The surface this antibody Fv covers on its target, a bacterial HPr family phosphocarrier protein, is formed by two helical stretches and their neighboring loops. Methionines are plentiful there, alongside polar and charged side chains.

The target sequence is: MFRVRDRLLPGTISQVSSKVSTTVTIANKLGLHARPAMMFVETASKYDSAISVRRTDSEESVDGKSIMQMMMLAATKGTEIEICADGSDGQNAIDELVKLVESDFLEED

The starting Fv is: VH: QVQLVQSGAEVKKPGASVKVSCKASGYTFTNDLIHWVRQAPGQGLEWMGYIVLNLGKTKYNEKFRGKATMTSDTSASTAYMELSSLRSDDTAVYYCARIGDDYISNIYWGQGTTVTVSS VL: DIVMTQSPSTLSASVGDRVTITCKASQDIYYFLAWYQQKPGKAPKLLISDAKKLQSGVPSRFSGSGSGTEFTLTISSLQPDDFATYFCQQILFLQWTFGQGTKLEIK

Co-folded model of the target and the binder:
């Protein structure tokens, strides 16, 4: 709900949830192999927020700042993943990671 | 110092089974991944699969499905591989290998376990 | 599966020679290739990671080159300790595949 007539008390930021998540679909041909896993991890590691990733068909999450764990996801083309960020810069992390995934990790067909 | 120490050589008869161990020493690592690789006499290296130590999650090379069973004991930092219904062509050196958490190209190998299957 | 094809299968050379071993991947593996040396009765020893990164303690006469689908291991001046079998490995996926090996023999 976006009605904010009684919005914003300055200095109350600590009461806002720092946990955000979104879903995005892997679309690059070879999926989440070593190169896109490294690109994802490199991007995620720029942020202070804890980053976790899971396949939406699984309850198991992996550390989004670990190349090996990201590769263990075994996400192929068409796999939907959920990216969760926990921290004050979490939305910025989500925004950049989603853009990276949607760019097909800059891979050509 | 990370090391992988494997169990000693085994001599088995056809039809038996064998369980090879691979103990990781050093500090505990989150989601350690142990690969198993075989090398028949005079042959190249052949990937058999991997196991994630603390999760027990496995991936097998299709060729070894039904032949090999990989398990783990997280409290002992040990991976196991059991070979069932042994035949003479299962004679090989079996290696475990570990990927370092800091980079997937940092690969550490165990010393190998020789399994000899003879009648 | 990614097929790794090495050439030659056997190479005869003399101490002091420059030798080159080639590894071809069946698809683009970018730089995710490792080179190993293996002596009889020993585990493989990692020489080069990421196609070109020399491992600690490996002599500088070893070098790697290439990217994509074609890779080369070079020994600039062969020493007696270098007679061994050499393997390439792709690590693009956790499903590892290895080249069939190149046996480097003394001429």
């Amino acid at each position: 709900m976006f009605r904010v007539r009684d919005r914003l008390l300055p200095g109350t930021i600590s009461q806002v949830s720092s946990k955000v998540s979104t879903t995005v679909t892997i679309a690059n041909k070879l999926g989440l192999h070593a190169r896109p896993a490294m690109m994802f991890v490199e991007t995620a590691s720029k942020y202070d927020s804890a980053i976790s990733v899971r396949r939406t068909d699984s309850e198991e999450s992996v550390d989004g700042k670990s190349i090996m764990q990201m590769m263990m996801l075994a996400a192929t083309k068409g796999t939907e993943i959920e990216i969760c960020a926990d921290g004050s810069d979490g939305q910025n992390a989500i925004d950049e990671l989603v853009k990276l995934v949607e760019s097909d990790f800059l891979e050509e067909d | 110092q990370v090391q992988l120490v494997q169990s000693g050589a085994e001599v088995k008869k056809p039809g038996a089974s064998v369980k090879v161990s691979c103990k990781a020493s050093g500090y505990t690592f989150t989601n350690d991944l142990i690969h198993w690789v075989r090398q028949a006499p005079g042959q190249g290296l052949e990937w058999m699969g991997y196991i994630v130590l603390n999760l027990g999650k496995t991936k097998y090379n299709e060729k070894f499905r039904g032949k090999a069973t990989m398990t783990s004991d997280t409290s002992a930092s040990t991976a196991y591989m059991e070979l069932s219904s042994l035949r003479s062509d299962d004679t090989a050196v079996y290696y475990c290998a570990r990927i370092g958490d800091d980079y997937i190209s940092n690969i550490y190998w165990g010393q190998g376990t020789t399994v000899t299957v003879s009648s | 599966d990614i097929v790794m094809t090495q050439s030659p299968s056997t190479l005869s050379a003399s101490v002091g020679d420059r030798v080159t071993i080639t590894c071809k991947a069946s698809q683009d593996i970018y730089y995710f290739l490792a080179w190993y040396q293996q002596k009889p009765g020993k585990a493989p020893k990692l020489l080069i990671s990421d196609a070109k990164k020399l491992q600690s303690g490996v002599p500088s006469r070893f070098s790697g080159s290439g990217s994509g689908t074609e890779f080369t291991l070079t020994i600039s001046s062969l020493q007696p300790d270098d007679f061994a079998t050499y393997f390439c490995q792709q690590i693009l996926f956790l499903q590892w595949t290895f080249g069939q090996g190149t046996k480097l023999e003394i001429k």

Numbering runs sequentially along each chain and follows no antibody scheme. Binder residues carry the label VH or VL. All structures and binding outcomes here are computed, and none is measured. Each step mutates the parent sequence, meaning the best design so far.

The first step combines VH Asn31Leu with VL Leu92Tyr. The asparagine rests against target Gln69, while the leucine lies on target His33 and shares a backbone hydrogen bond with Ala34. Adding these mutations should make binding weaker, so the parent sequence stays. Both positions keep their contacts, and the tyrosine adds a hydrogen bond to target His33 and packing against Ala34 and Arg35. However, VL Tyr30 loses target His33, suggesting that the new ring competes with a neighbor.

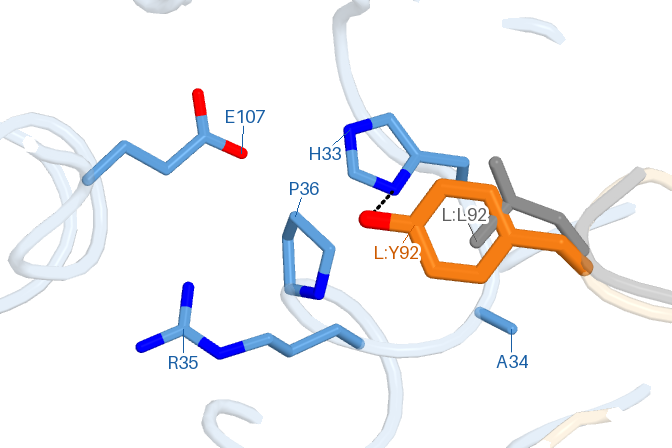
VL Leu92Tyr, with the old side chain gray, the new one orange, and target residues including His33, Ala34 and Arg35 blue. In every panel, a dashed line is a polar contact in that particular model; some don't hold up in repeat predictions, and the text doesn't count them.

Next come VL Leu92Ile and VL Phe93Ile, at adjacent CDR-L3 positions that both contact target His33. The pair yields a tighter predicted binder and is carried forward. Both isoleucines meet target His33, the backbone bond to Ala34 persists, and VL Gln27 gains contact with target Leu30. Compact, branched side chains may seat the loop better, though neither mutation can be credited alone.

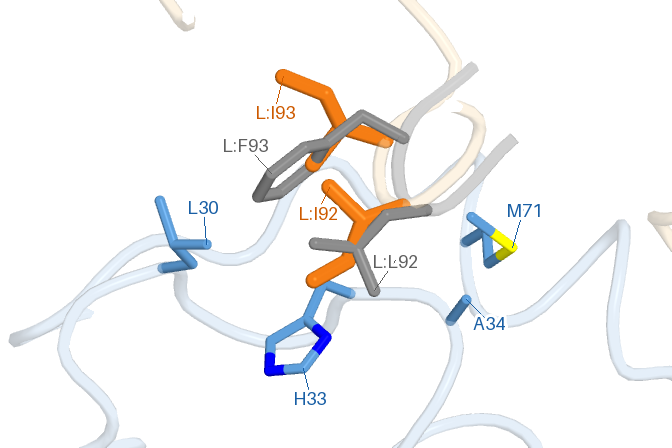
VL Leu92Ile and Phe93Ile beside target Leu30, His33, Ala34 and Met71.

VH Tyr103Asp and VL Leu94Gly replace a ring lying against target Met38 and a leucine nestled among target Met68, Met71 and Met72. The computed verdict is strongly detrimental, and the pair is dropped. No reliable bound arrangement emerges. Both mutations remove nonpolar surface from beside methionines, a plausible reason for the loss.

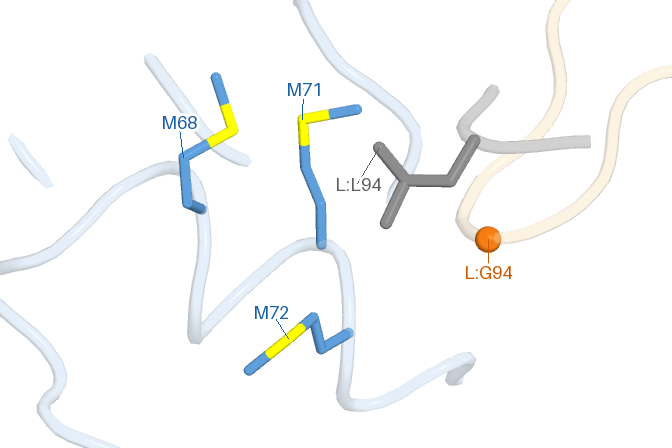
VL Leu94Gly beside target Met68, Met71 and Met72.

The following step pairs VH Leu33Tyr with VL Ile92Val. The leucine contacts target Met68 and Met72, and the isoleucine engages His33 and Ala34. The predicted effect on binding is highly unfavorable, so neither is kept. The Fv cannot be placed with confidence. Tyrosine may crowd the methionines, or valine may cover target His33 too thinly.

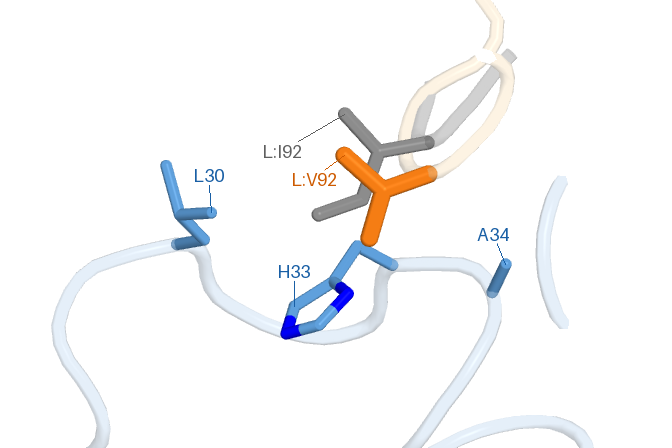
VL Ile92Val near target Leu30, His33 and Ala34.

VH Leu33Trp changes the same methionine-facing leucine, while VL Asp28Trp replaces a residue that only grazes target Leu30. If we introduce both, we can expect looser binding, and the parent sequence stands. VL Trp28 gains nothing. VH Trp33 keeps target Met68 but loses Met72, and VH Ile99 loses its own contact with Met68. As with tyrosine, a large ring may fit poorly at VH 33.

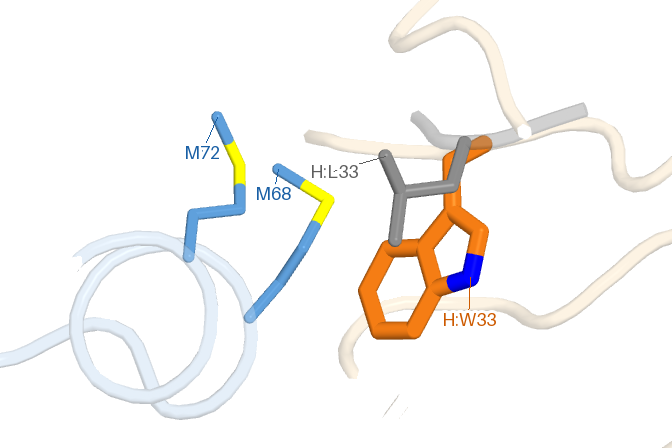
VH Leu33Trp with target Met68 and Met72.

Now take VH Ile104Val with VL Phe32Ala. In the current parent sequence, the isoleucine lightly brushes target Ala34, Met68 and Met71, while the phenylalanine covers Ala34, Arg35 and Met38. The variant's modelled affinity trails that of the parent sequence, which is retained. VH Val104 picks up target Met38, but VL Ala32 makes no lasting contact. Losing the ring's broad coverage probably outweighs the gain.

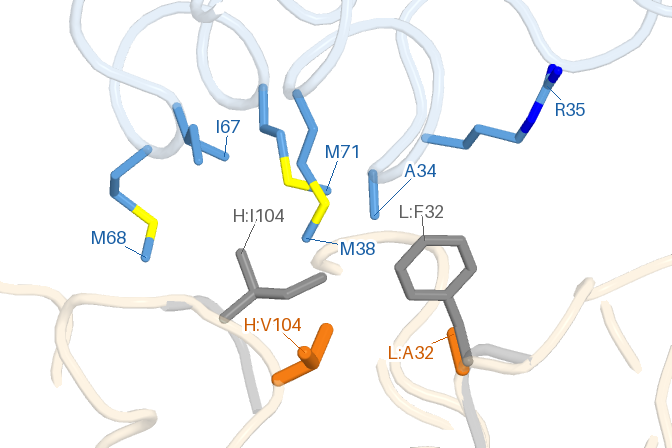
VL Phe32Ala and VH Ile104Val among target Ala34, Arg35, Met38, Ile67, Met68 and Met71.

VL Tyr30His and VL Ile91Trp alter a tyrosine spanning target His33, Arg35 and Glu107, and an isoleucine just within reach of Ala34. Adding them should weaken binding, so they are set aside. VL His30 holds only target Arg35, and the tryptophan still scarcely meets Ala34. Farther away, VH Leu33 loses target Met72 and VH Ile99 loses Met68. The smaller ring, the added bulk, or both could be responsible.

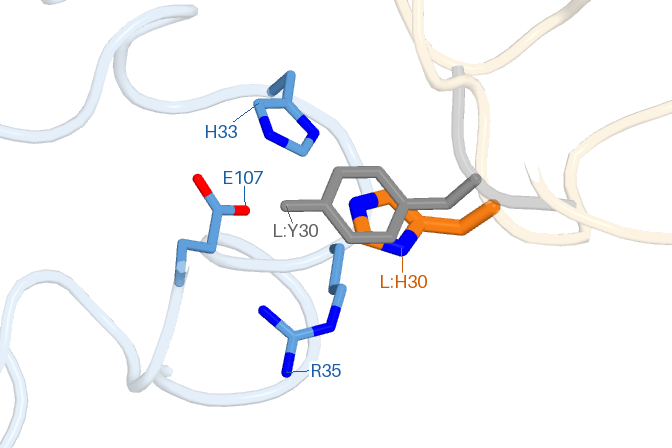
VL Tyr30His beside target His33, Arg35 and Glu107.

In the next step, VL Gln27Ile replaces a contact with target Leu30, and VL Ile92Tyr changes the residue at target His33 and Ala34. Together they yield a far looser predicted binder and are discarded. There is no dependable model of the contacts. Both variants with tyrosine at VL 92 rank below their parent sequences, hinting that the ring is too bulky, although each carries another mutation.

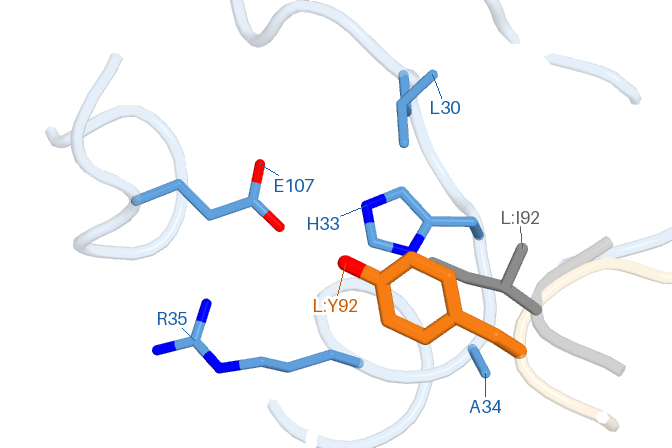
VL Ile92Tyr with target Leu30, His33, Ala34, Arg35 and Glu107.

VL Asp28Glu lengthens a side chain at the fringe of target Leu30, and VL Phe32Arg replaces the ring over Ala34, Arg35 and Met38. This variant is computed to be severely detrimental and goes no further. Its placement on the target is uncertain, but a positive charge next to target Arg35 is a likely liability.

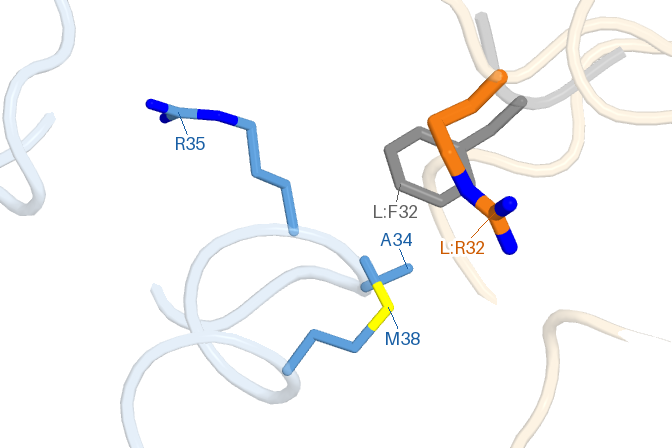
VL Phe32Arg facing target Ala34, Arg35 and Met38.

VH Ile104Met and VL Phe32Ile revisit the isoleucine that skims target Ala34, Met68 and Met71 and the ring that covers Ala34, Arg35 and Met38. The predicted effect on binding is about null, and the parent sequence is unchanged. VL Ile32 retains target Ala34 and Arg35, while VH Met104 takes over Met38. The two appear to share the work the phenylalanine does alone.

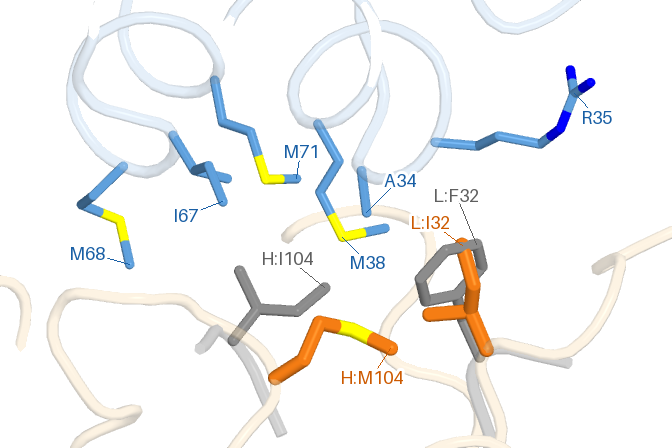
VL Phe32Ile and VH Ile104Met among target Ala34, Arg35, Met38, Ile67, Met68 and Met71.

VL Ile92Pro and VL Ile93Val change both isoleucines lying against target His33, the first of which also bonds to the Ala34 backbone. If we introduce them, we should see much looser binding, so both isoleucines stay. The modelled complex is too uncertain to interpret. Proline restricts the backbone and lacks an amide hydrogen, so it may distort the loop where it pairs with the target.

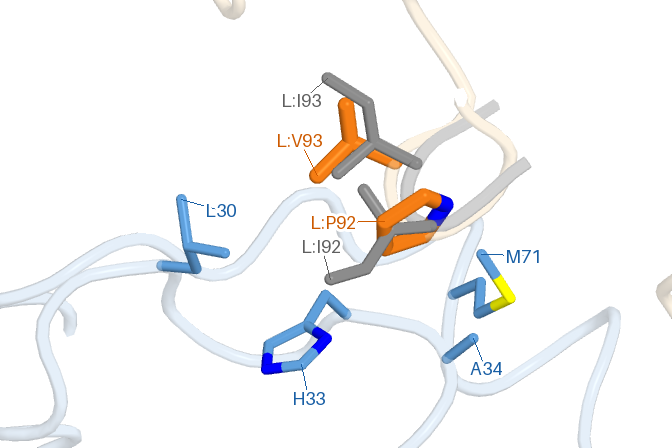
VL Ile92Pro and Ile93Val near target Leu30, His33, Ala34 and Met71.

VL Phe32Leu and VL Leu94Pro involve both target helices, since the old residues cover Ala34, Arg35 and Met38 on one and Met68, Met71 and Met72 on the other. The predicted affinity falls far below that of the parent sequence, and the pair is rejected. The Fv shifts, leaving VL Leu32 with glancing contacts and VL Pro94 with only target Met71. VH Leu33 also loses target Met72, and VL Gln27 loses Leu30. Thinner packing on both helices probably unseats the binder.

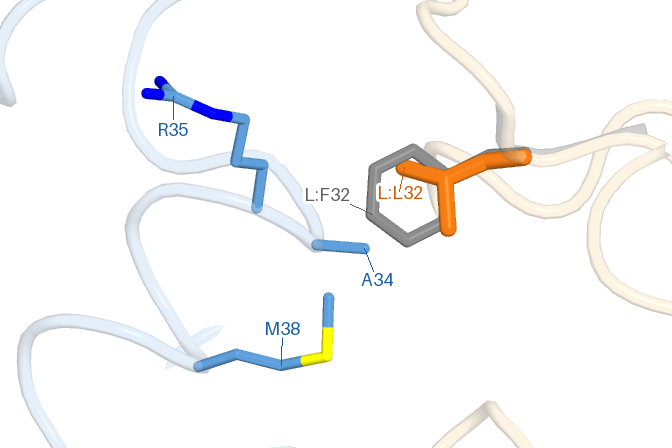
VL Phe32Leu beside target Ala34, Arg35 and Met38.

VH Asn31Lys and VH Leu55Lys replace an asparagine that now only grazes target Gln69 and a leucine with no consistent contact. Adding the lysines should make binding tighter, and they enter the parent sequence. VH Lys31 settles against target Gln69, and VH Lys55 just reaches target Glu60. Better packing or attraction to the acidic residue could contribute, though no new salt bridge appears.

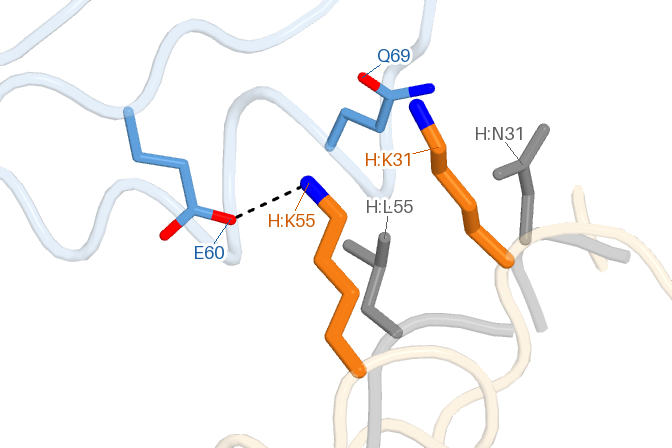
VH Asn31Lys and Leu55Lys with target Glu60 and Gln69.

VH Asp101Val and VL Ile93Asn change residues whose contacts are faint in this parent sequence, the aspartate with target Met68 and the isoleucine with His33 and Met71. The pair yields a looser predicted binder and is left behind. VH Val101 has no stable contact, VL Asn93 only brushes target Met71, and VL Ile2 and VL Gln27 both lose target Leu30. Lightly engaged residues may still help position their neighbors.

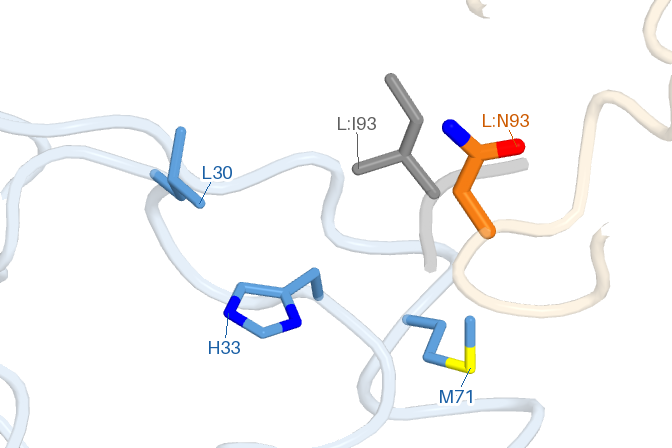
VL Ile93Asn near target Leu30, His33 and Met71.

VL Gln27Trp and VL Phe32His replace the glutamine on target Leu30 and the ring on Ala34, Arg35 and Met38. The computed verdict is heavily detrimental, so neither is adopted. The contacts do little to explain it: histidine keeps the ring's partners, tryptophan adds target Lys29, and VL Leu94 regains target Met68, although VL Ile2 loses Leu30. Perhaps histidine is too polar for this patch.

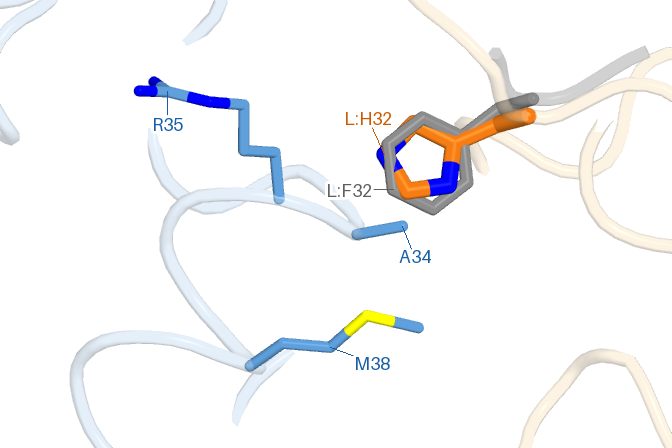
VL Phe32His against target Ala34, Arg35 and Met38.

VH Lys31Asn restores the starting residue beside target Gln69, while VH Ile99Gln replaces an isoleucine resting on Met68. The modelled affinity exceeds that of the parent sequence, and both are kept. VH Asn31 now hydrogen-bonds to target Ser66 and Gln69, VH Gln99 retains Met68, and VH Asp101 gains a hydrogen bond to Ser66. Target Met72 trades VH Leu33 for VH Tyr50 and VH Lys57, while target Leu30 loses VL Ile2 and VL Gln27. Since the asparagine lacks these bonds in the starting design, the glutamine may help organize them, but its role is not isolated.

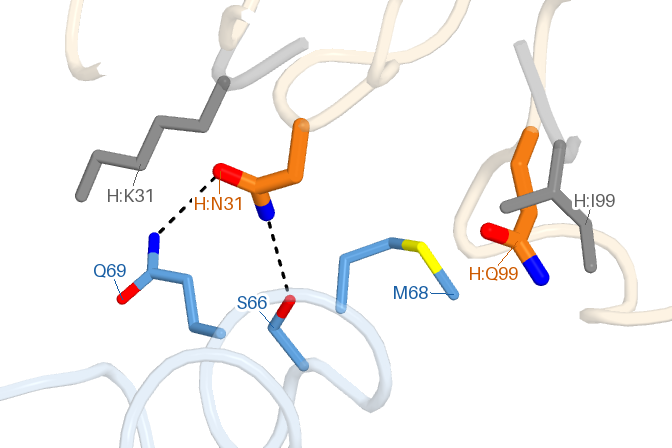
VH Lys31Asn and Ile99Gln beside target Ser66, Met68 and Gln69.

This variant is the best overall, with a confidently modelled interface and predicted binding far better than at the start. It carries VH Leu55Lys, VH Ile99Gln, VL Leu92Ile and VL Phe93Ile.

Its sequence is: VH: QVQLVQSGAEVKKPGASVKVSCKASGYTFTNDLIHWVRQAPGQGLEWMGYIVLNKGKTKYNEKFRGKATMTSDTSASTAYMELSSLRSDDTAVYYCARQGDDYISNIYWGQGTTVTVSS VL: DIVMTQSPSTLSASVGDRVTITCKASQDIYYFLAWYQQKPGKAPKLLISDAKKLQSGVPSRFSGSGSGTEFTLTISSLQPDDFATYFCQQIIILQWTFGQGTKLEIK

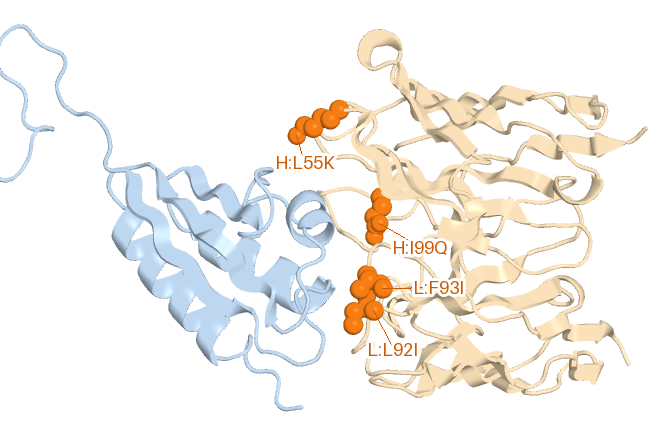
The whole final complex, with the target pale blue, the binder pale orange, and side chains that differ from the start as orange spheres.

Because mutations come in pairs, preferences at single positions remain inferences. The predictions favor medium-sized nonpolar side chains against target Met68, Met71 and Met72, supplied by VH Leu33, VH Val52 and VL Leu94, with VH Tyr50 and VH Ile104 alongside. Around target His33, Ala34, Arg35 and Met38, they favor the broad rings of VL Tyr30 and VL Phe32, plus isoleucines at VL 92 and 93 with the backbone bond to Ala34 intact. Polar residues suit the remaining patch, with VH Asn31 bonding to target Ser66 and Gln69, VH Asp101 to Ser66 and the backbone of Ile67 and Met68, and VH Gln99 resting on Met68. Positive charge suits target Glu60, which forms a salt bridge with VH Lys57 and has VH Lys55 nearby.

The predictions disfavor variants with large rings at VH 33 or VL 92, proline or glycine at the CDR-L3 contact positions tested, and tiny, polar or positively charged residues at VL 32.